User: The target is an S1 motif domain-containing protein from Streptomyces, and the binder is an antibody Fv.

Target sequence: MTTEQSWEGAKRTYPLGSVAQGRVKDRFPYGVFLELDDAPGVNGFLDLVSYNPDGTLNDPEIPPVPLPQVGDRVEGVVADHVDRDRQIRIRVGPPFWES

Starting design: VH: EVQLVQSGAEVKKPGSSVKVSCKASGGTFSRYNFSWVRQAPGQGLEWMGGIIHFLGAINYAQKFQGRVTITADESTSTAYMELSSLRSEDTAVYYCARGDENPGLWFESWGQGTLVTVSS VL: NFMLTQPHSVSESPGKTVTISCTRSSGSIGDNNVYWYQQRPGSAPTTVIYRNDKRPSGVPDRFSGSIDSSSNSASLTISGLKTEDEADYYCQSYADTTPALVFGGGTKLTVL

Predicted structure:
């Protein structure tokens, strides 16, 4: 299966608003890349401002919850398909501007 | 499958500059991590700088900041490393290396190395 | 940024098992993936372990990688040693504070 076929298949597997599960494969200060359970080899991405498991990201009095570590399991909602980078963008918890 | 082919060995005098090239045959540098790594005789590998793709910019190791310039020419799929104010301790083999499309993969393909000798 | 410290050399007999350590000086070894490279004399390095414990295609399964949070280190383990395994081995990780790639000092493996 070609890289483009895998990417198109991943978008069908993970429609916007669906639940996605995966495991952190790379960790950076700005976010983590996920190996998605149902699209191996396709990048899930959970950025720093989308990791809001406690709903407190908009409160400056509360320290942000640290990003998950390499190997951790993550469950979130598919927020976007980014064709240029072939990324399934994930959000955990509510958007930070709604809390 | 990319192959990285580097320019040939160079002999330089102290105080001069050297510019090493690295051509991607059968591939490109866009969308990939890319690095220059050197190794002095009998010494370990030392990262000089490169493109950390996720950051979208060229980064330099602090030790080389101000002396090294890394550039790329997308039309020829060729990257360059220029090291100025050469000293004898800059005698080393200089490698280019590229990752793959995954942002967390750093060194999938290596060039053959370029020996730069700095002698009076 | 942090440093990665490796033993300067290790040796062992054919058929035995050797472990090469890679200790991170600050921050957690688990914060960023660890990679391992083999370099034979006169050759460019090649990857033997990526993302802590994964092998590229073509690397024998007698090569394995692991992480130990209690000692803040990574390890490369080579079982069933062969004379062809005689090489220099480097660990490497990504540093976040000032974005950079960090290599360990390297370990010369001698197979006697």
């Amino acid at each position: 299966m070609t890289t483009e076929q895998s990417w198109e298949g991943a978008k069908r597997t993970y429609p916007l608003g669906s639940v996605a599960q995966g495991r952190v494969k790379d960790r950076f200060p700005y976010g983590v890349f996920l190996e998605l359970d149902d699209a191996p080899g396709v990048n899930g991405f959970l950025d720093l401002v989308s990791y809001n498991p406690d709903g407190t990201l908009n409160d400056p009095e509360i320290p942000p919850v640290p990003l998950p570590q390499v190997g951790d399991r993550v469950e979130g909602v598919v927020a976007d398909h980014v064709d240029r980078d072939r990324q399934i963008r994930i959000r955990v918890g509510p958007p930070f501007w709604e809390s | 499958e990319v192959q990285l082919v580097q320019s040939g060995a160079e002999v330089k005098k102290p105080g001069s500059s050297v510019k090493v090239s690295c051509k991607a045959s059968g591939g490109t540098f866009s969308r990939y991590n890319f690095s220059w790594v050197r190794q002095a005789p009998g010494q370990g590998l030392e990262w000089m700088g490169g493109i950390i793709h996720f950051l979208g910019a060229i980064n330099y190791a602090q030790k080389f900041q101000g002396r090294v310039t890394i550039t790329a020419d997308e039309s020829t799929s060729t990257a360059y490393m220029e090291l100025s104010s050469l000293r004898s301790e800059d005698t080393a083999v200089y490698y280019c290396a590229r990752g793959d499309e995954n942002p967390g993969l750093w060194f999938e393909s290596w060039g053959q190395g370029t020996l730069v000798t700095v002698s009076s | 940024n942090f440093m990665l410290t490796q033993p300067h050399s290790v040796s062992e007999s054919p058929g035995k098992t050797v472990t090469i350590s890679c200790t991170r000086s600050s921050g957690s070894i688990g914060d960023n993936n660890v990679y391992w490279y083999q370099q034979r004399p006169g050759s460019a390095p090649t990857t033997v372990i990526y993302r802590n414990d994964k092998r590229p295609s073509g690397v024998p399964d007698r090569f394995s990688g692991s992480i130990d949070s209690s000692s803040n280190s990574a390890s490369l383990t080579i079982s069933g040693l062969k004379t062809e395994d005689e090489a220099d081995y480097y660990c490497q990780s990504y540093a976040d504070t000032t974005p950079a790639l960090v290599f360990g000092g390297g370990t010369k493996l001698t197979v006697l």

Where is the site?

Advisor: It spans strands and loops around target Lys25 to Tyr30, Phe33, Asn43, Phe45, Gln69 and Val70, plus a partly helical stretch beginning at Arg84. All structures and binding effects here are computed, not measured. Binder residues carry HC or LC for the heavy or light chain, and unprefixed residues are the target's. Numbering is sequential along each chain.

User: Evaluate how LC Y94S affects binding compared with the starting design.

Advisor: LC Tyr94, in CDR-L3, rests against Phe28. The variant probably underperforms the start. It has no reliable pose, but serine likely cannot replace the aromatic contact.

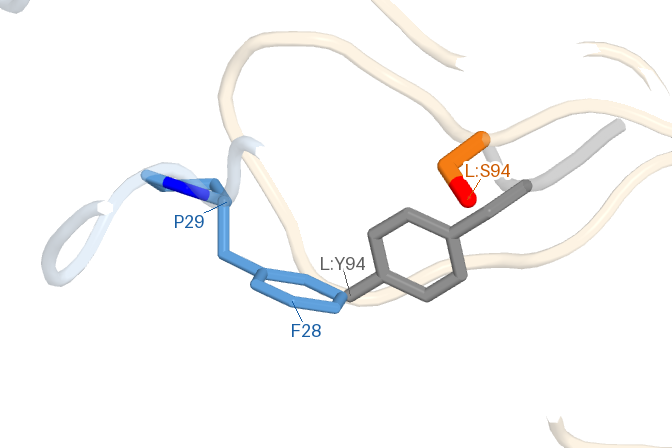
LC Y94S beside target Phe28 and Pro29, with the old side chain gray, the new one orange and target residues blue. The close-ups each come from a single predicted structure, whose polar contacts are dashed; some don't hold up in repeat predictions, and the text doesn't count them.

User: Tell me whether LC R51K gains or loses affinity.

Advisor: LC Arg51, in CDR-L2, forms a salt bridge with Asp26 and lies against the like-charged Lys25. Predicted affinity falls sharply. The variant cannot be placed confidently; since lysine keeps the charge, arginine's reach or flat guanidinium group may be what matters.

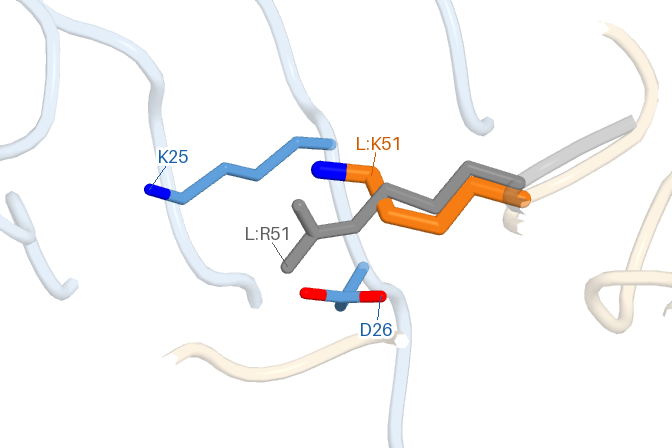
LC R51K laid onto the earlier pose, near target Lys25 and Asp26.

User: Is LC N33Y an upgrade or a downgrade?

Advisor: LC Asn33, in CDR-L1, hydrogen-bonds to Asp26 and the Lys25 backbone and touches Val70. The prediction is a large downgrade. No dependable pose emerges, though a bulky ring probably cannot reproduce the small amide's bonds.

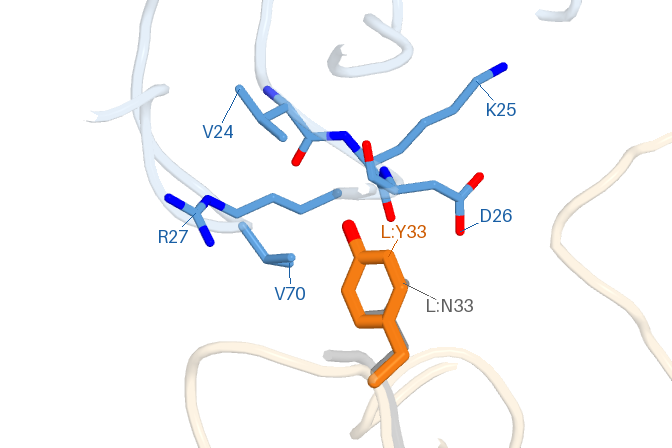
LC N33Y laid onto the earlier pose, near target Lys25, Asp26 and Val70.

User: Does LC D31T make this a weaker binder?

Advisor: LC Asp31, in CDR-L1, hydrogen-bonds to Gln69. The variant is predicted to be stronger and becomes the current lead. Threonine keeps that bond, nestles against Arg27 and Gln69, and pairs its backbone with that of Val70. Elsewhere, LC Asn32 and the LC Asp96 backbone bond to Arg27 and HC Ile52 meets Tyr30, while LC Asp96 eases off Pro29. A neutral, branched side chain may seat the loop more snugly.

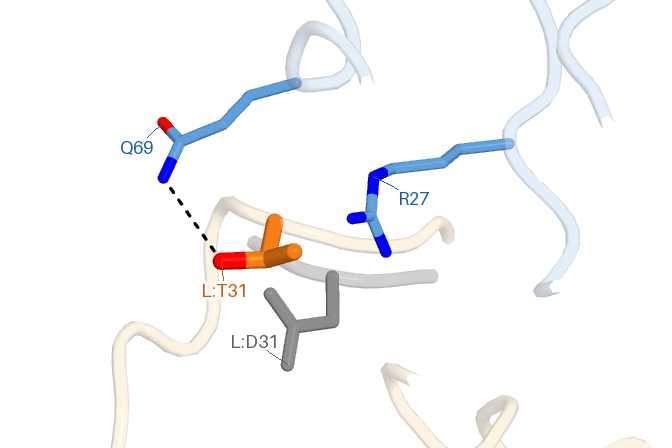
LC D31T with target Arg27 and Gln69.

User: Does LC D96E/T97W undermine what the current lead does well?

Advisor: In CDR-L3, LC Asp96 has that backbone bond to Arg27, and LC Thr97 grazes Pro29. Yes, the pair undermines predicted binding. Both new residues only brush Pro29, and packing is lost between HC Ile52 and Tyr30 and between LC Thr31 and Gln69. The added bulk may shift the fit, but neither mutation can be blamed alone.

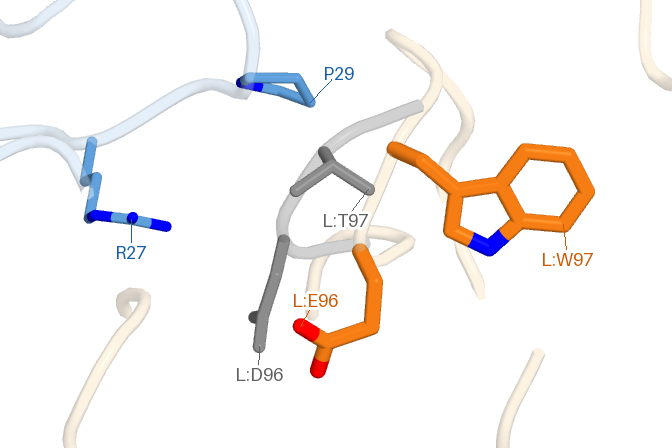
LC D96E/T97W with target Arg27 and Pro29.

User: Evaluate LC P99L against the current lead.

Advisor: LC Pro99, in CDR-L3, makes faint contact with Pro29. The variant probably underperforms by a wide margin. Leucine reaches Pro29 and Tyr30, but the HC Ile52 contact with Tyr30, the LC Thr31 packing against Gln69 and the LC Asn32 bond to Arg27 disappear. Proline may hold a loop shape that its neighbors depend on.

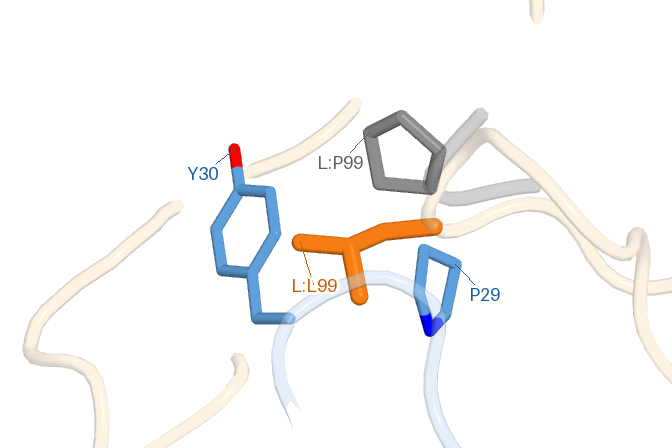
LC P99L with target Pro29 and Tyr30.

User: Does HC E101D gain or lose affinity?

Advisor: HC Glu101, in CDR-H3, pairs with Arg86 in the starting design but has no stable target contact in the current lead. The variant is expected to lose affinity. Aspartate has no stable partner either, so the contacts do not explain the drop.

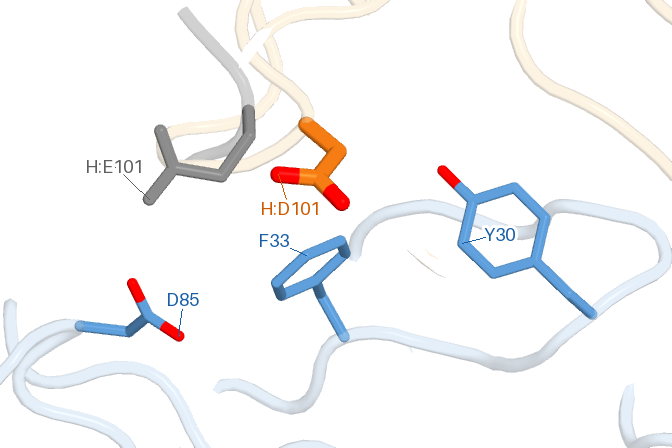
HC E101D with target Tyr30, Phe33 and Asp85.

User: For binding, is LC N33S an upgrade or a downgrade?

Advisor: LC Asn33 still bonds to Asp26 and the Lys25 backbone while touching Val70. This is a steep computed downgrade, with no trustworthy pose. Since smaller and larger replacements both suffer, asparagine's particular length and bonding pattern seem important.

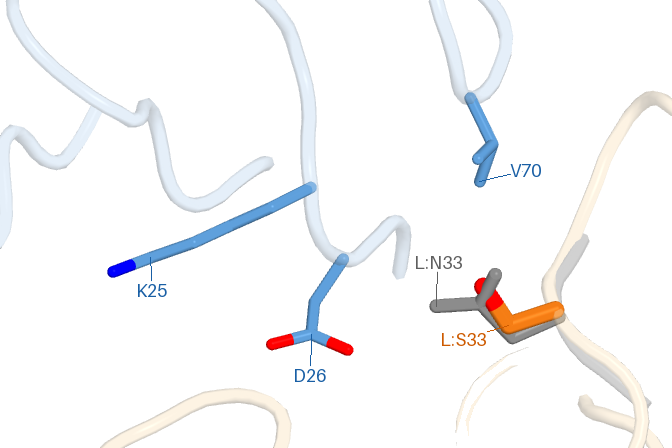
LC N33S laid onto the earlier pose, near target Lys25, Asp26 and Val70.

User: Does HC R31H weaken binding?

Advisor: HC Arg31, in CDR-H1, hydrogen-bonds to the Arg84 backbone, close to the positive Arg86. Yes, modelled binding is weaker. Histidine only skims Arg84, suggesting that reaching the backbone outweighs any relief from charge repulsion.

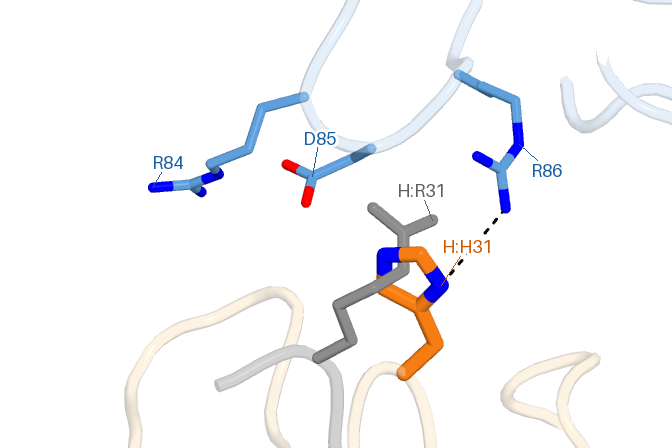
HC R31H with target Arg84, Asp85 and Arg86.

User: Does HC G56D/P103W undermine the current lead?

Advisor: HC Gly56, in CDR-H2, has no lasting target contact, and HC Pro103, in CDR-H3, just brushes Asp26 and Phe28. No, the pair is predicted to build on it, and this design becomes the current lead. HC Trp103 lies against Asp85, while HC Asp56 finds no steady partner. HC Ile52 and HC Phe54 gain contact with Phe28, and HC Phe54 with Gln87, though LC Asp96 loses its Arg27 bond. Broader packing may explain the gain, but neither mutation is tested alone.

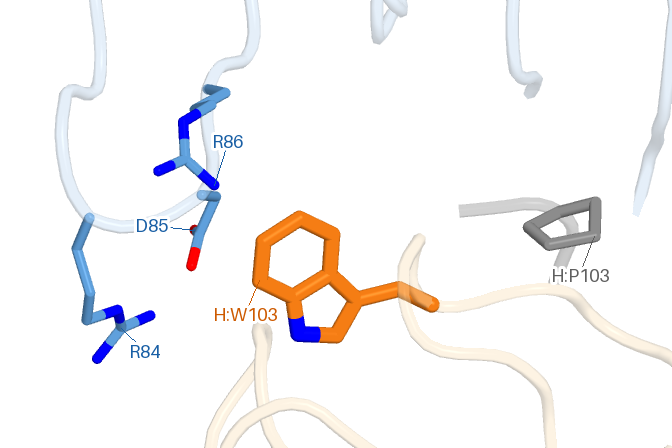
HC P103W near target Arg84, Asp85 and Arg86, with the old binder laid onto the new pose.

User: Evaluate how LC D96L compares with the current lead.

Advisor: LC Asp96 now touches Arg27 and Pro29 only lightly. The variant probably falls far short. It has no reliable pose, and such light contacts do not explain so large a loss. Negative charge near Arg27, or an influence on loop shape, may matter.

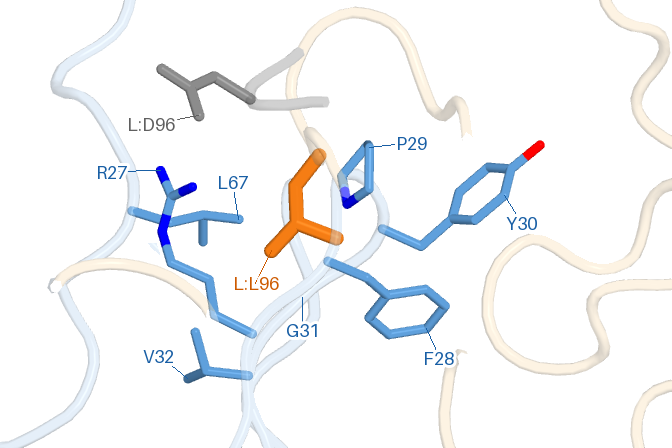
LC D96L laid onto the earlier pose, near target Arg27, Phe28, Pro29 and Tyr30.

User: Tell me whether HC N59Y gains or loses affinity.

Advisor: HC Asn59, in CDR-H2, sits against Tyr30 and hydrogen-bonds to it. Predicted affinity is about unchanged, so the current lead stays. Tyrosine keeps the packing without the bond. HC Asp56 gains a salt bridge to Arg84, while HC Ala57 leaves Tyr30 and LC Pro99 leaves Pro29. These changes plausibly cancel.

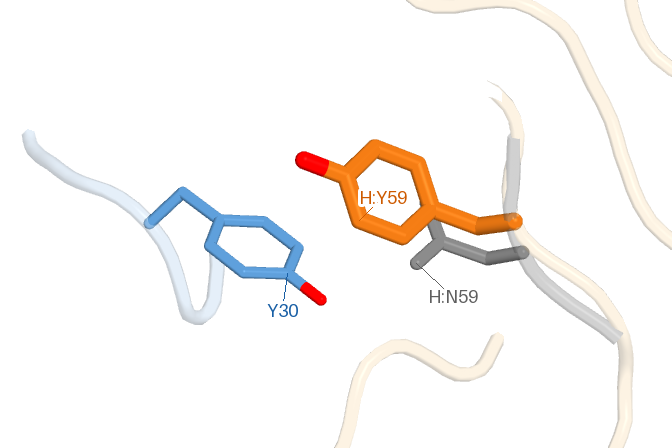
HC N59Y with target Tyr30.

User: On the current lead, is LC Y94S an upgrade or a downgrade?

Advisor: LC Tyr94 here covers Phe28 and Pro29. It is again a predicted downgrade. Serine scarcely reaches those residues or Arg27. HC Ile52 loses Phe28, and HC Phe54 gains Tyr30 but loses Phe33 and its Arg84 bond. HC Asn102 adds a bond to Asn43, apparently too little to offset the missing ring.

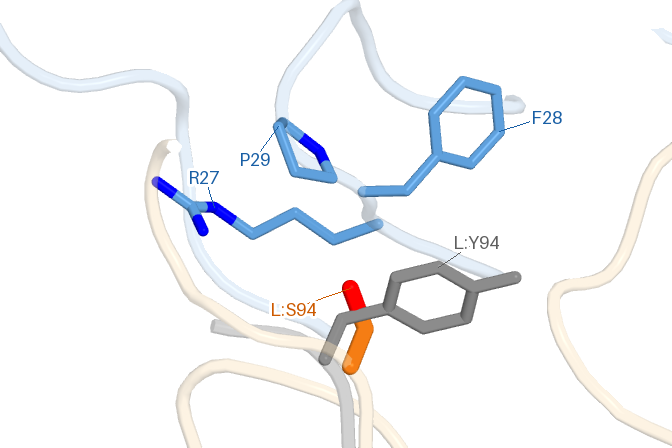
LC Y94S with target Arg27, Phe28 and Pro29.

User: Does HC L105A make the binder weaker?

Advisor: HC Leu105, in CDR-H3, fits against Asp26, Phe28 and Phe33. Yes, it is computed to be weaker. Alanine only grazes Asp26. LC Asp96 regains its Arg27 bond, but HC Ala57 slips off Tyr30 and LC Pro99 off Pro29. A methyl group is probably too small to cover the two target rings.

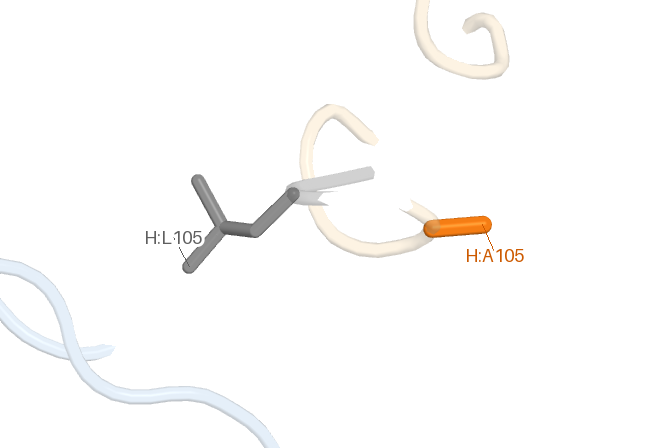
HC L105A, with the old binder laid onto the new pose and no target residue close enough to draw.

User: Does HC W103Y undermine what the current lead does well?

Advisor: HC Trp103 leans on Asp85. No, the mutation improves predicted binding and is carried forward. Tyrosine keeps that packing and adds a hydrogen bond to Asp85, although HC Leu55 loses contact with Phe28. Its hydroxyl likely suits the acidic partner.

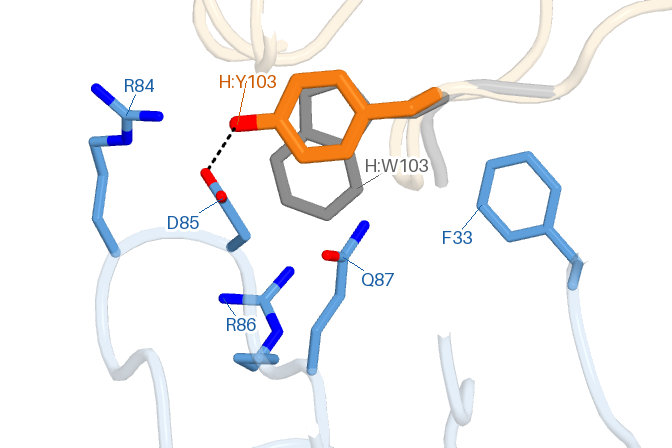
HC W103Y with target Phe33 and Arg84 through Gln87.

User: Which design ranks best overall?

Advisor: The one combining LC D31T with HC G56D/P103Y, which is predicted to bind far better than the start.

Its sequence: VH: EVQLVQSGAEVKKPGSSVKVSCKASGGTFSRYNFSWVRQAPGQGLEWMGGIIHFLDAINYAQKFQGRVTITADESTSTAYMELSSLRSEDTAVYYCARGDENYGLWFESWGQGTLVTVSS VL: NFMLTQPHSVSESPGKTVTISCTRSSGSIGTNNVYWYQQRPGSAPTTVIYRNDKRPSGVPDRFSGSIDSSSNSASLTISGLKTEDEADYYCQSYADTTPALVFGGGTKLTVL

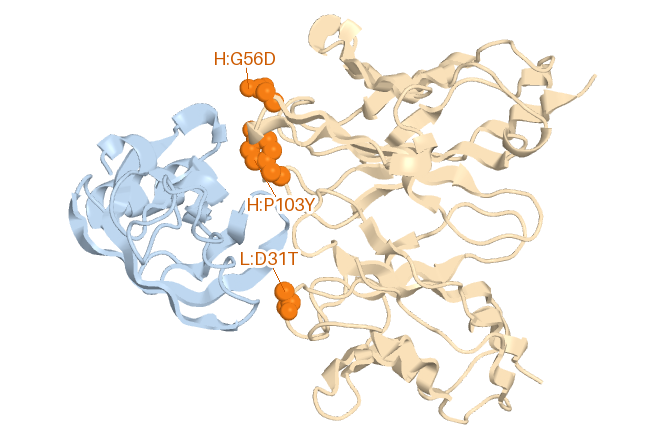
The whole final complex, with the target pale blue, the binder pale orange and side chains that differ from the start as orange spheres.

User: What does this target want from a binder?

Advisor: The predictions favor aromatic and aliphatic cover over Phe28, Pro29, Tyr30 and Phe33. That comes from LC Tyr94, HC Leu105 and LC Pro99, along with HC Ile52, HC Phe54 and HC Leu55, a trio supported by modelled contacts alone.

Around that patch, they favor well-fitted polar groups. One side takes LC Asn33 and LC Arg51 at Asp26, and a small neutral LC Thr31 at Gln69. The other takes a long HC Arg31 reaching the Arg84 backbone and a hydrogen-bonding ring, HC Tyr103, at Asp85. HC position 59 accepts asparagine or tyrosine.

They disfavor shrinking LC Tyr94 or HC Leu105, resizing LC Asn33, and putting leucine at LC positions 96 or 99. Even the charge-preserving LC R51K and HC E101D cost predicted affinity.